# Editing an antibody Fv against dynein light chain Tctex-type 1

The starting design was an antibody Fv that lay mainly along the helical N-terminal region of dynein light chain Tctex-type 1 from Microctonus. All complexes described here were modelled, so every binding outcome is a prediction rather than a measurement.

Target: MEEKNKNNDALQHRQLIDDNISKIMIEVIERCLGSKAFIRTWISRWESNITDGCLASLRKLKQPYKYIVSCAIMEKNGGELHTAHSCFWDKDMDTSCTVRWENKFMLCVVSIFCLAV

Starting Fv: VH: EVQLVESGGALVQPGRSLRLSCAASGFTFSDYSMHWVRQAPGKGLEWVSGISQGGSNRGYADSVKGRFTISRDNAKNSLYLQVNSLRAEDTALYYCVKIGWTVDHDHRKVARNVYWGQGTLVTVSS VL: DIVMTQFPLSLPVTPGEPASISCRSSQSLLGSDDENALDWYLQKPGQSPQLLIYLASNRFSGVPDRFSGSGSGTDFTLKISRVEAEDVGVYYCMQNLKLRTFGQGTRLEIK

Co-folded model of the target and the binder:
């Protein structure tokens, strides 16, 4: 009974965290990239700014998680980007969210993995 | 064009079960949390259940906890609600709702993205 | 659960005049992101609900600027500066801080 109630509370709380992390990713990506053109020599810096920005915002949520953030930026040139994840983790306590963002020149895909501590 | 098409609503006796479905098209289904909201005839709105983008986080209103189970199949762009042990008070129009965030490039900020289906009617009557 | 209470429940209005709807929550809706998790919806007769205002004060895409939201913590207000015939329907506030809970609704009617 008590263990079941703790799991239900954690699941309900996680639903709020998923909405917050998707918002964070979109905010950070837009702030870092906006309407910029694809410039190969700047991509590494932009990726670092995005991952660091996401981590800074995640820390402010003060939730009991370890976070992993991944970021990929691709030039728009007619191709398609397909990505996938697989996780061996606690499916009831751990979660992830992926955002696909684009402007006129590029695609950006960010994933955040939240691992309960 | 975004579409959410609910199905599976029916007239049933108390204690029976139904499976509600919502077929999604016109957007990347896996980018959004999905929700069920119901409205009893002549009454207000009641959030029933929600499920995260990947399906790992699920929530339920106290009135349905233990009886209803939400699920999604991202490969089929479909949302489901298994409704068990139905009661007269579960009589309602059940809406499928997409919720998430998108970007407002003009103002360089996030914007809310919400869309409601037309609903499927569940009637529980002796 | 967070209880959402709306006032008034019925609001007759003459077209062209302002309208104001209040919503009170049993707990503060200010989240750790310093945003108030409060949305406003309109359900027009025979239609699905539509979002008007999110995070207490932001207009949803396509919503006329005669609609505005304000408030923080436990007390929130939706204002319509000049009511039009198309604004008839039931207005709901909804909290999304802990799960989701709707208020009981305010029916706006033309006198």
């Amino acid at each position: 009974m008590e263990e079941k109630n703790k799991n239900n509370d954690a699941l309900q709380h996680r639903q709020l965290i998923d909405d917050n992390i998707s918002k964070i990713m979109i905010e950070v990506i837009e702030r870092c990239l906006g309407s910029k053109a694809f410039i190969r020599t700047w991509i590494s810096r932009w990726e670092s700014n995005i991952t660091d920005g996401c981590l800074a915002s995640l820390r402010k949520l003060k939730q009991p998680y370890k976070y992993i953030v991944s970021c990929a930026i691709m030039e728009k040139n007619g191709g398609e980007l397909h990505t996938a994840h697989s996780c061996f983790w606690d499916k009831d306590m751990d979660t992830s969210c992926t955002v696909r963002w684009e402007n006129k020149f590029m695609l950006c895909v960010v994933s955040i993995f939240c691992l309960a501590v | 064009e975004v579409q959410l098409v609910e199905s599976g609503g029916a007239l049933v006796q108390p204690g029976r079960s139904l499976r509600l479905s919502c077929a999604a098209s016109g957007f990347t289904f896996s980018d959004y949390s999905m929700h069920w909201v119901r409205q009893a005839p002549g009454k207000g709105l009641e959030w029933v259940s929600g499920i995260s983008q990947g399906g790992s986080n699920r929530g339920y209103a106290d009135s349905v906890k233990g009886r209803f189970t939400i699920s999604r199949d991202n490969a089929k762009n479909s949302l489901y609600l298994q409704v068990n042990s139905l009661r007269a008070e579960d009589t309602a129009l059940y809406y499928c709702v997409k919720i998430g965030w998108t970007v407002d490039h003009d103002h360089r900020k996030v914007a809310r993205n919400v869309y409601w289906g037309q609903g499927t009617l569940v009637t529980v009557s002796s | 659960d967070i209880v959402m209470t709306q006032f008034p429940l019925s609001l007759p209005v003459t077209p062209g005049e302002p309208a104001s709807i209040s919503c009170r929550s049993s707990q503060s809706l200010l989240g750790s992101d310093d945003e108030n998790a409060l949305d406003w919806y309109l359900q027009k007769p025979g239609q699905s609900p539509q979002l008007l205002i999110y995070l207490a004060s932001n207009r949803f895409s396509g919503v006329p600027d005669r609609f505005s939201g304000s408030g923080s913590g436990t007390d929130f207000t939706l204002k319509i500066s000049r009511v039009e015939a198309e604004d008839v329907g039931v207005y709901y506030c909804m909290q999304n801080l802990k799960l989701r809970t709707f208020g009981q609704g305010t029916r706006l009617e033309i006198k």

Numbering runs sequentially along each chain, and residues without a VH or VL label belong to the target.

CDR-H3 supplied most contacts. VH Trp101 packed against Asp19 and Lys23, VH Arg112 formed a salt bridge with Asp19, and the intervening loop reached Ile26, Glu27, Glu30 and the target's strand residues Trp101 and Glu102. CDR-H2 met Arg14, while VL touched Gln12 and Lys23. Each round edited the parent, the best design up to that point.

## Round 1: VL arginine 100 to serine

VL Arg100, in CDR-L3, had no steady target contact. The serine variant came out far behind in the prediction, with no reliable pose. Contacts did not explain this; the arginine may have supported neighbouring loops.

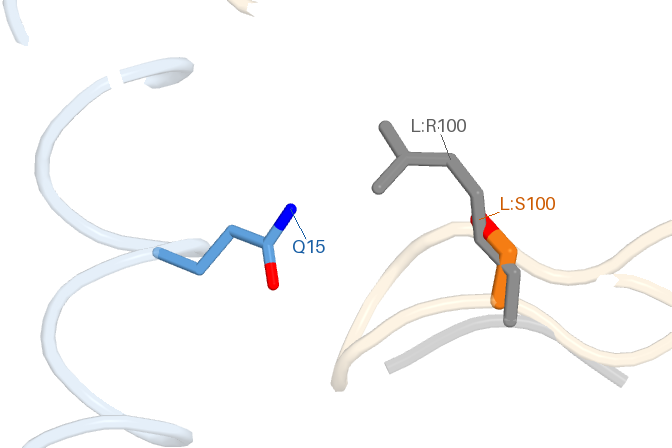
VL arginine 100 to serine near Gln15 on the parent's pose, with the old side chain gray, the new one orange and target residues blue. Dashes in these pictures mark polar contacts in a single prediction; only those that persist from model to model count as bonds in the text.

## Round 2: VH valine 103 to phenylalanine and histidine 105 to glycine

In CDR-H3, VH Val103 rested against Glu30, and VH His105 hydrogen-bonded to Glu30 and the Glu102 backbone while packing on target Trp101. The variant was predicted to bind far more weakly and could not be placed confidently. Crowding by phenylalanine, loss of the histidine's bonds, or both could have been responsible.

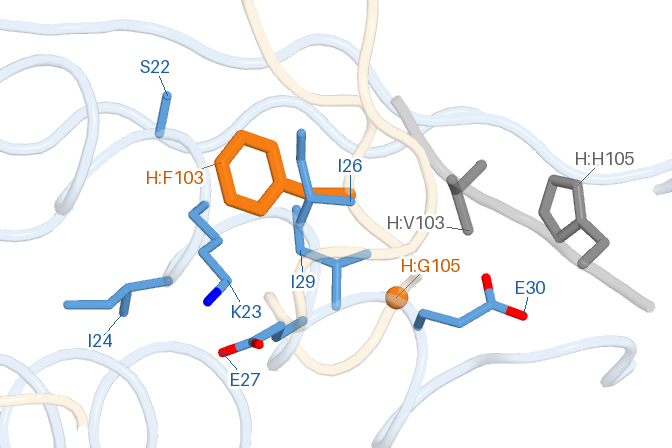
VH valine 103 to phenylalanine and histidine 105 to glycine on the parent's pose, near Ile26 and Glu30.

## Round 3: VH serine 52 to valine

VH Ser52, in CDR-H2, only grazed Asp18. Valine fell far behind in the prediction and gave no dependable pose. Its branching close to the backbone may have fitted this spot poorly.

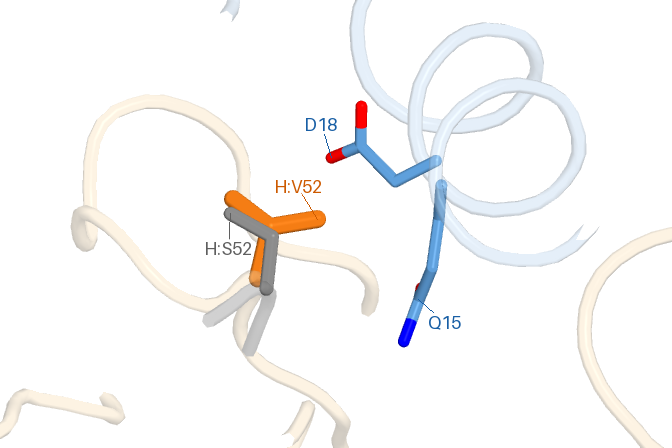
VH serine 52 to valine on the parent's pose, beside Gln15 and Asp18.

## Round 4: VH asparagine 57 to serine, arginine 108 to histidine and alanine 111 to glycine

VH Asn57 in CDR-H2 packed against Arg14. In CDR-H3, VH Arg108 hydrogen-bonded to the Glu30 backbone, and VH Ala111 had no steady contact. Predicted binding was much weaker, and no convincing pose emerged. Shorter side chains may have lost their reach, or glycine may have loosened the loop.

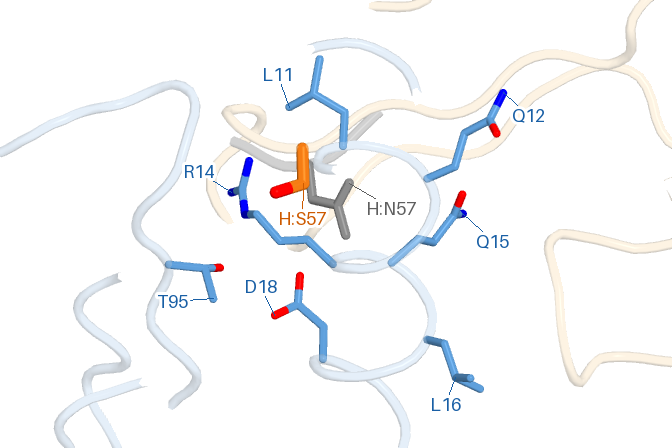
VH asparagine 57 to serine on the parent's pose, near Arg14 and Gln15.

## Round 5: VL leucine 99 to glycine

VL Leu99, in CDR-L3, leaned on Gln12. Glycine came out ahead in the prediction and was carried forward.

It only brushed Gln15, but the pose shifted: VH Asn57 gained packing on Leu16 and Thr95, and VL Ser32 on Lys60. VH His105 lost its bond to Glu30, and VH Val110 left Lys23. Removing the leucine probably let the Fv settle differently against the helix.

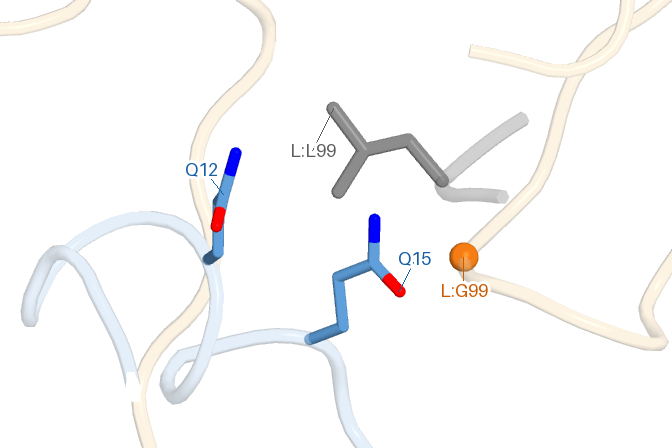
VL leucine 99 to glycine beside Gln12 and Gln15.

## Round 6: VH threonine 102 to asparagine and VL serine 32 to methionine

VH Thr102 in CDR-H3 lightly touched Ile26, and VL Ser32 in CDR-L1 lay against Lys60. The pair came out far behind in the prediction, without a trustworthy pose. The contacts did not show which edit was costly.

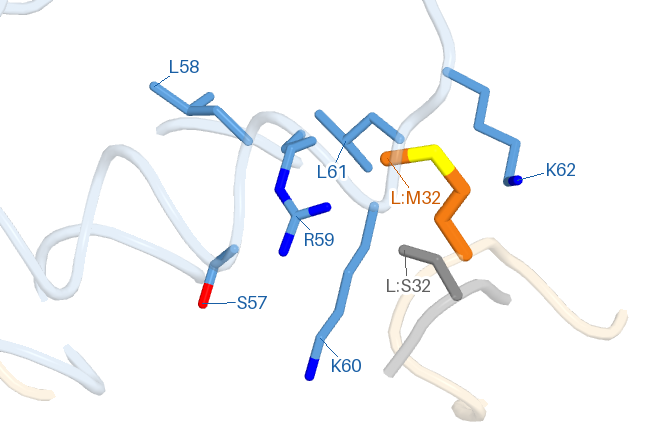
VL serine 32 to methionine on the parent's pose, near Lys60 and Leu61.

## Round 7: VH arginine 58 to leucine and valine 110 to alanine

VH Arg58 in CDR-H2 formed a salt bridge with Asp92, and VH Val110 in CDR-H3 packed on Ile26 and Glu27. The variant was predicted to bind more tightly and became the parent.

The pose moved again. VH Leu58 skimmed Leu11 and Gln15, while VH Ala110 packed on Lys23, Ile26 and Glu27 and bonded to Glu27 through its backbone. VH Gly50 bonded to Gln15, VH Asn57 to Asp18, and VH Val103 reached target Trp101, although the packing gained in round 5 disappeared. Alanine may have let the loop approach the helix more closely, but neither edit was tested alone.

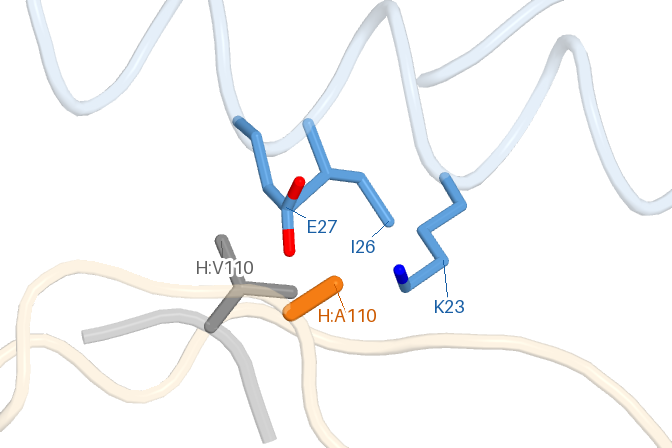
VH valine 110 to alanine beside Lys23, Ile26 and Glu27.

## Round 8: VL serine 32 to methionine and glutamate 35 to glutamine

In CDR-L1, VL Ser32 now grazed Leu61, and VL Glu35 formed a salt bridge with Lys23. The prediction was about level, so the parent stayed.

Methionine packed on Leu16, Ile17 and Leu61, whereas glutamine scarcely reached Lys23. VH Asn57 and VH Tyr60 gained backbone bonds to Gln15 and Gln12, respectively. Added hydrophobic contact may have offset the lost charge pair.

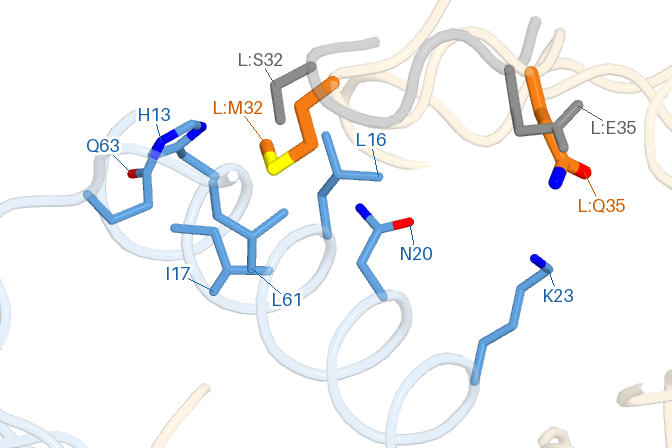
VL serine 32 to methionine and glutamate 35 to glutamine, near Leu16, Ile17, Lys23 and Leu61.

## Round 9: VH threonine 28 to asparagine

VH Thr28, in CDR-H1, made glancing contact with target Arg100. Predicted binding was essentially unchanged, and the edit was dropped. Asparagine found no steady partner, though VH Asp31 now packed on that arginine. The position appeared peripheral.

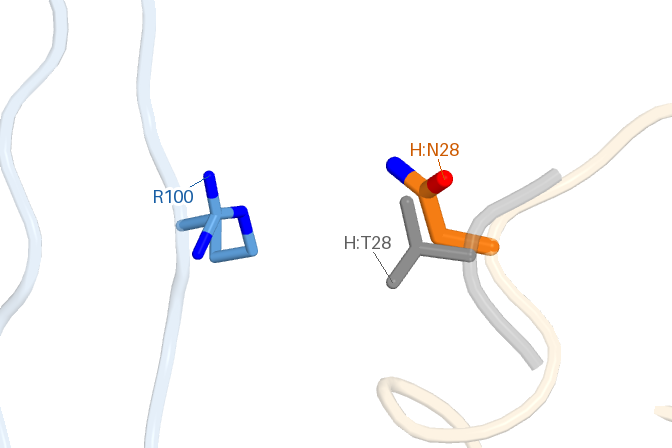
VH threonine 28 to asparagine near target Arg100.

## Round 10: VH tyrosine 32 to serine, VH serine 52 to proline and VL leucine 97 to proline

VH Tyr32 in CDR-H1 had no steady contact, VH Ser52 grazed Asp18, and VL Leu97 in CDR-L3 packed on Leu16. Together the edits came out ahead in the prediction and were kept.

Of the new residues, only VH Pro52 made steady contact, packing on Asp18. VH Ser33 bonded to Asp18, and VH Ser56 reached Lys91 and the Asp94 backbone, while the round 7 bonds from VH Gly50 and VH Asn57 were lost. Proline may have shaped CDR-H2 in a way valine could not, though its contribution was not isolated.

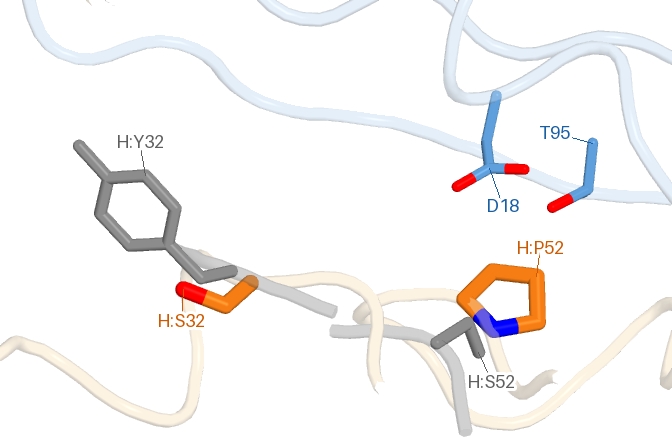
VH serine 52 to proline and tyrosine 32 to serine, with Asp18 and Thr95.

## Round 11: VL serine 32 to tyrosine and proline 97 to aspartate

VL Ser32 lay against Lys60, and VL Pro97 had no steady contact. Tighter binding was predicted, making this variant the parent.

Tyrosine packed on Asn20, Ile24, Lys60 and Leu61, while aspartate only brushed His13 and Leu16. Framework residues VH Trp47 and VH Tyr60 engaged Gln15. An aromatic ring with a polar tip plausibly suited this mixed hydrophobic and polar patch, although aspartate may also have helped.

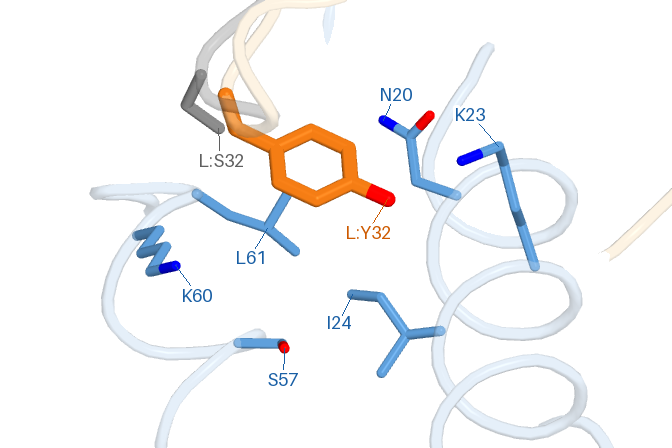
VL serine 32 to tyrosine among Asn20, Ile24, Lys60 and Leu61.

## Round 12: VH lysine 109 to threonine and VL tyrosine 32 to phenylalanine

VH Lys109 in CDR-H3 lightly touched Glu27 and Glu30, and VL Tyr32 covered the Ile24 and Leu61 patch. The variant landed far behind in the prediction, with no reliable pose. Losing either the positive charge near the glutamates or the tyrosine hydroxyl could have mattered.

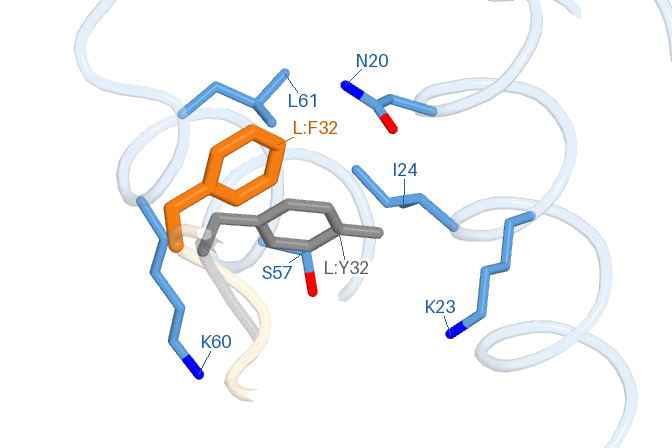
VL tyrosine 32 to phenylalanine on the parent's pose, near Asn20, Ile24, Lys60 and Leu61.

## Round 13: VH proline 52 to serine and VL tyrosine 32 to glycine

VH Pro52 packed on Asp18, and VL Tyr32 on its patch around Leu61. This pair was predicted to bind more weakly and was not kept.

Serine only skimmed Gln15, Asp18 and Thr95, and glycine made no steady contact. VH Trp47 left Gln15, and CDR-H2 lost its hold on Lys91. A new salt bridge from VL Arg100 to Asp19 and a bond from VH Ser56 to Thr95 apparently did not compensate for the lost packing.

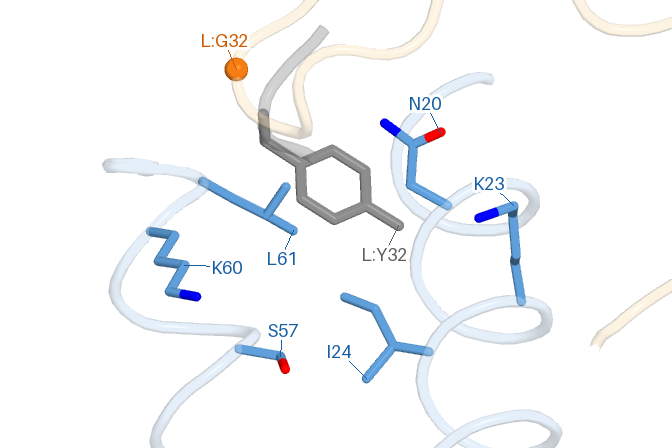
VL tyrosine 32 to glycine near Asn20, Ile24, Lys60 and Leu61.

## Round 14: VH lysine 109 to threonine and VL asparagine 96 to serine

VH Lys109 grazed Glu27 and Glu30, and VL Asn96 in CDR-L3 grazed Leu16. Much weaker binding was predicted, and the parent stayed.

Neither new residue made steady contact. VH Val103 lost Glu30, and VH Ala110 lost Glu27. Round 12 shared the threonine edit, suggesting that the lysine helped hold CDR-H3 against these glutamates, though it was never changed alone.

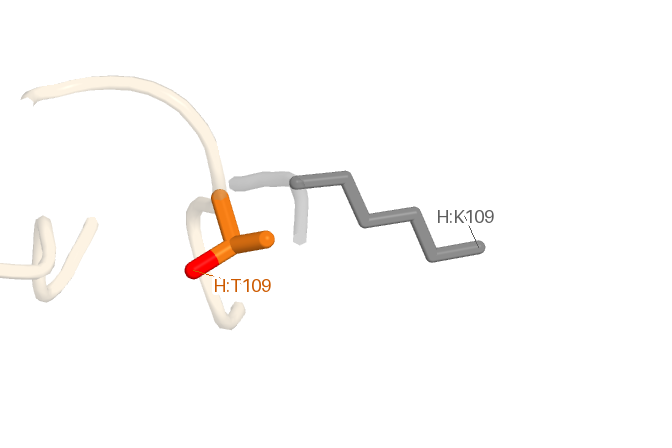
VH lysine 109 to threonine, with the parent overlaid on the variant's pose and no target residue close enough to draw.

## The final design

The round 11 design was the best overall, far ahead of the start in the prediction and with a confidently modelled interface. It carried VH Ser32, VH Pro52, VH Leu58, VH Ala110, VL Tyr32, VL Asp97 and VL Gly99.

Final Fv: VH: EVQLVESGGALVQPGRSLRLSCAASGFTFSDSSMHWVRQAPGKGLEWVSGIPQGGSNLGYADSVKGRFTISRDNAKNSLYLQVNSLRAEDTALYYCVKIGWTVDHDHRKAARNVYWGQGTLVTVSS VL: DIVMTQFPLSLPVTPGEPASISCRSSQSLLGYDDENALDWYLQKPGQSPQLLIYLASNRFSGVPDRFSGSGSGTDFTLKISRVEAEDVGVYYCMQNDKGRTFGQGTRLEIK

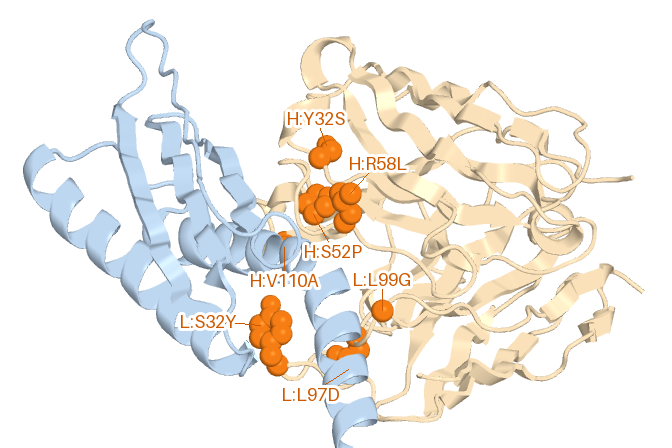
The final complex, with the target pale blue, the Fv pale orange and side chains that differ from the start as orange spheres.

## What the target wants from a binder

The predictions favored a CDR-H3 running along the helix from Asp19 to Glu30. It presented an aromatic ring at VH Trp101, compact hydrophobic contact at VH Val103, and hydrogen-bonding groups at VH His105 and VH Arg108. Charges were complementary: VH Arg112 met Asp19, VL Asp33 and VL Glu35 met Lys23, and VH Asp31 met target Arg100.

Small residues were favored where the binder's backbone bonded to the helix, with VL Gly99 at Gln12 and VH Ala110 at Glu27. The patch around Ile24 and Leu61 suited a large side chain, VL Tyr32, while VH Pro52 fitted against Asp18 and VH Asn57 spanned Arg14 and Lys91. Apart from the glycine, these substitutions were supported only in combination with others.

The predictions argued against valine at VH 52 and serine at VL 100. Less directly, they argued against threonine at VH 109, removing the ring at VL 32, and reworking the CDR-H3 residues around Glu30. Having little direct target contact did not make a position safe to edit.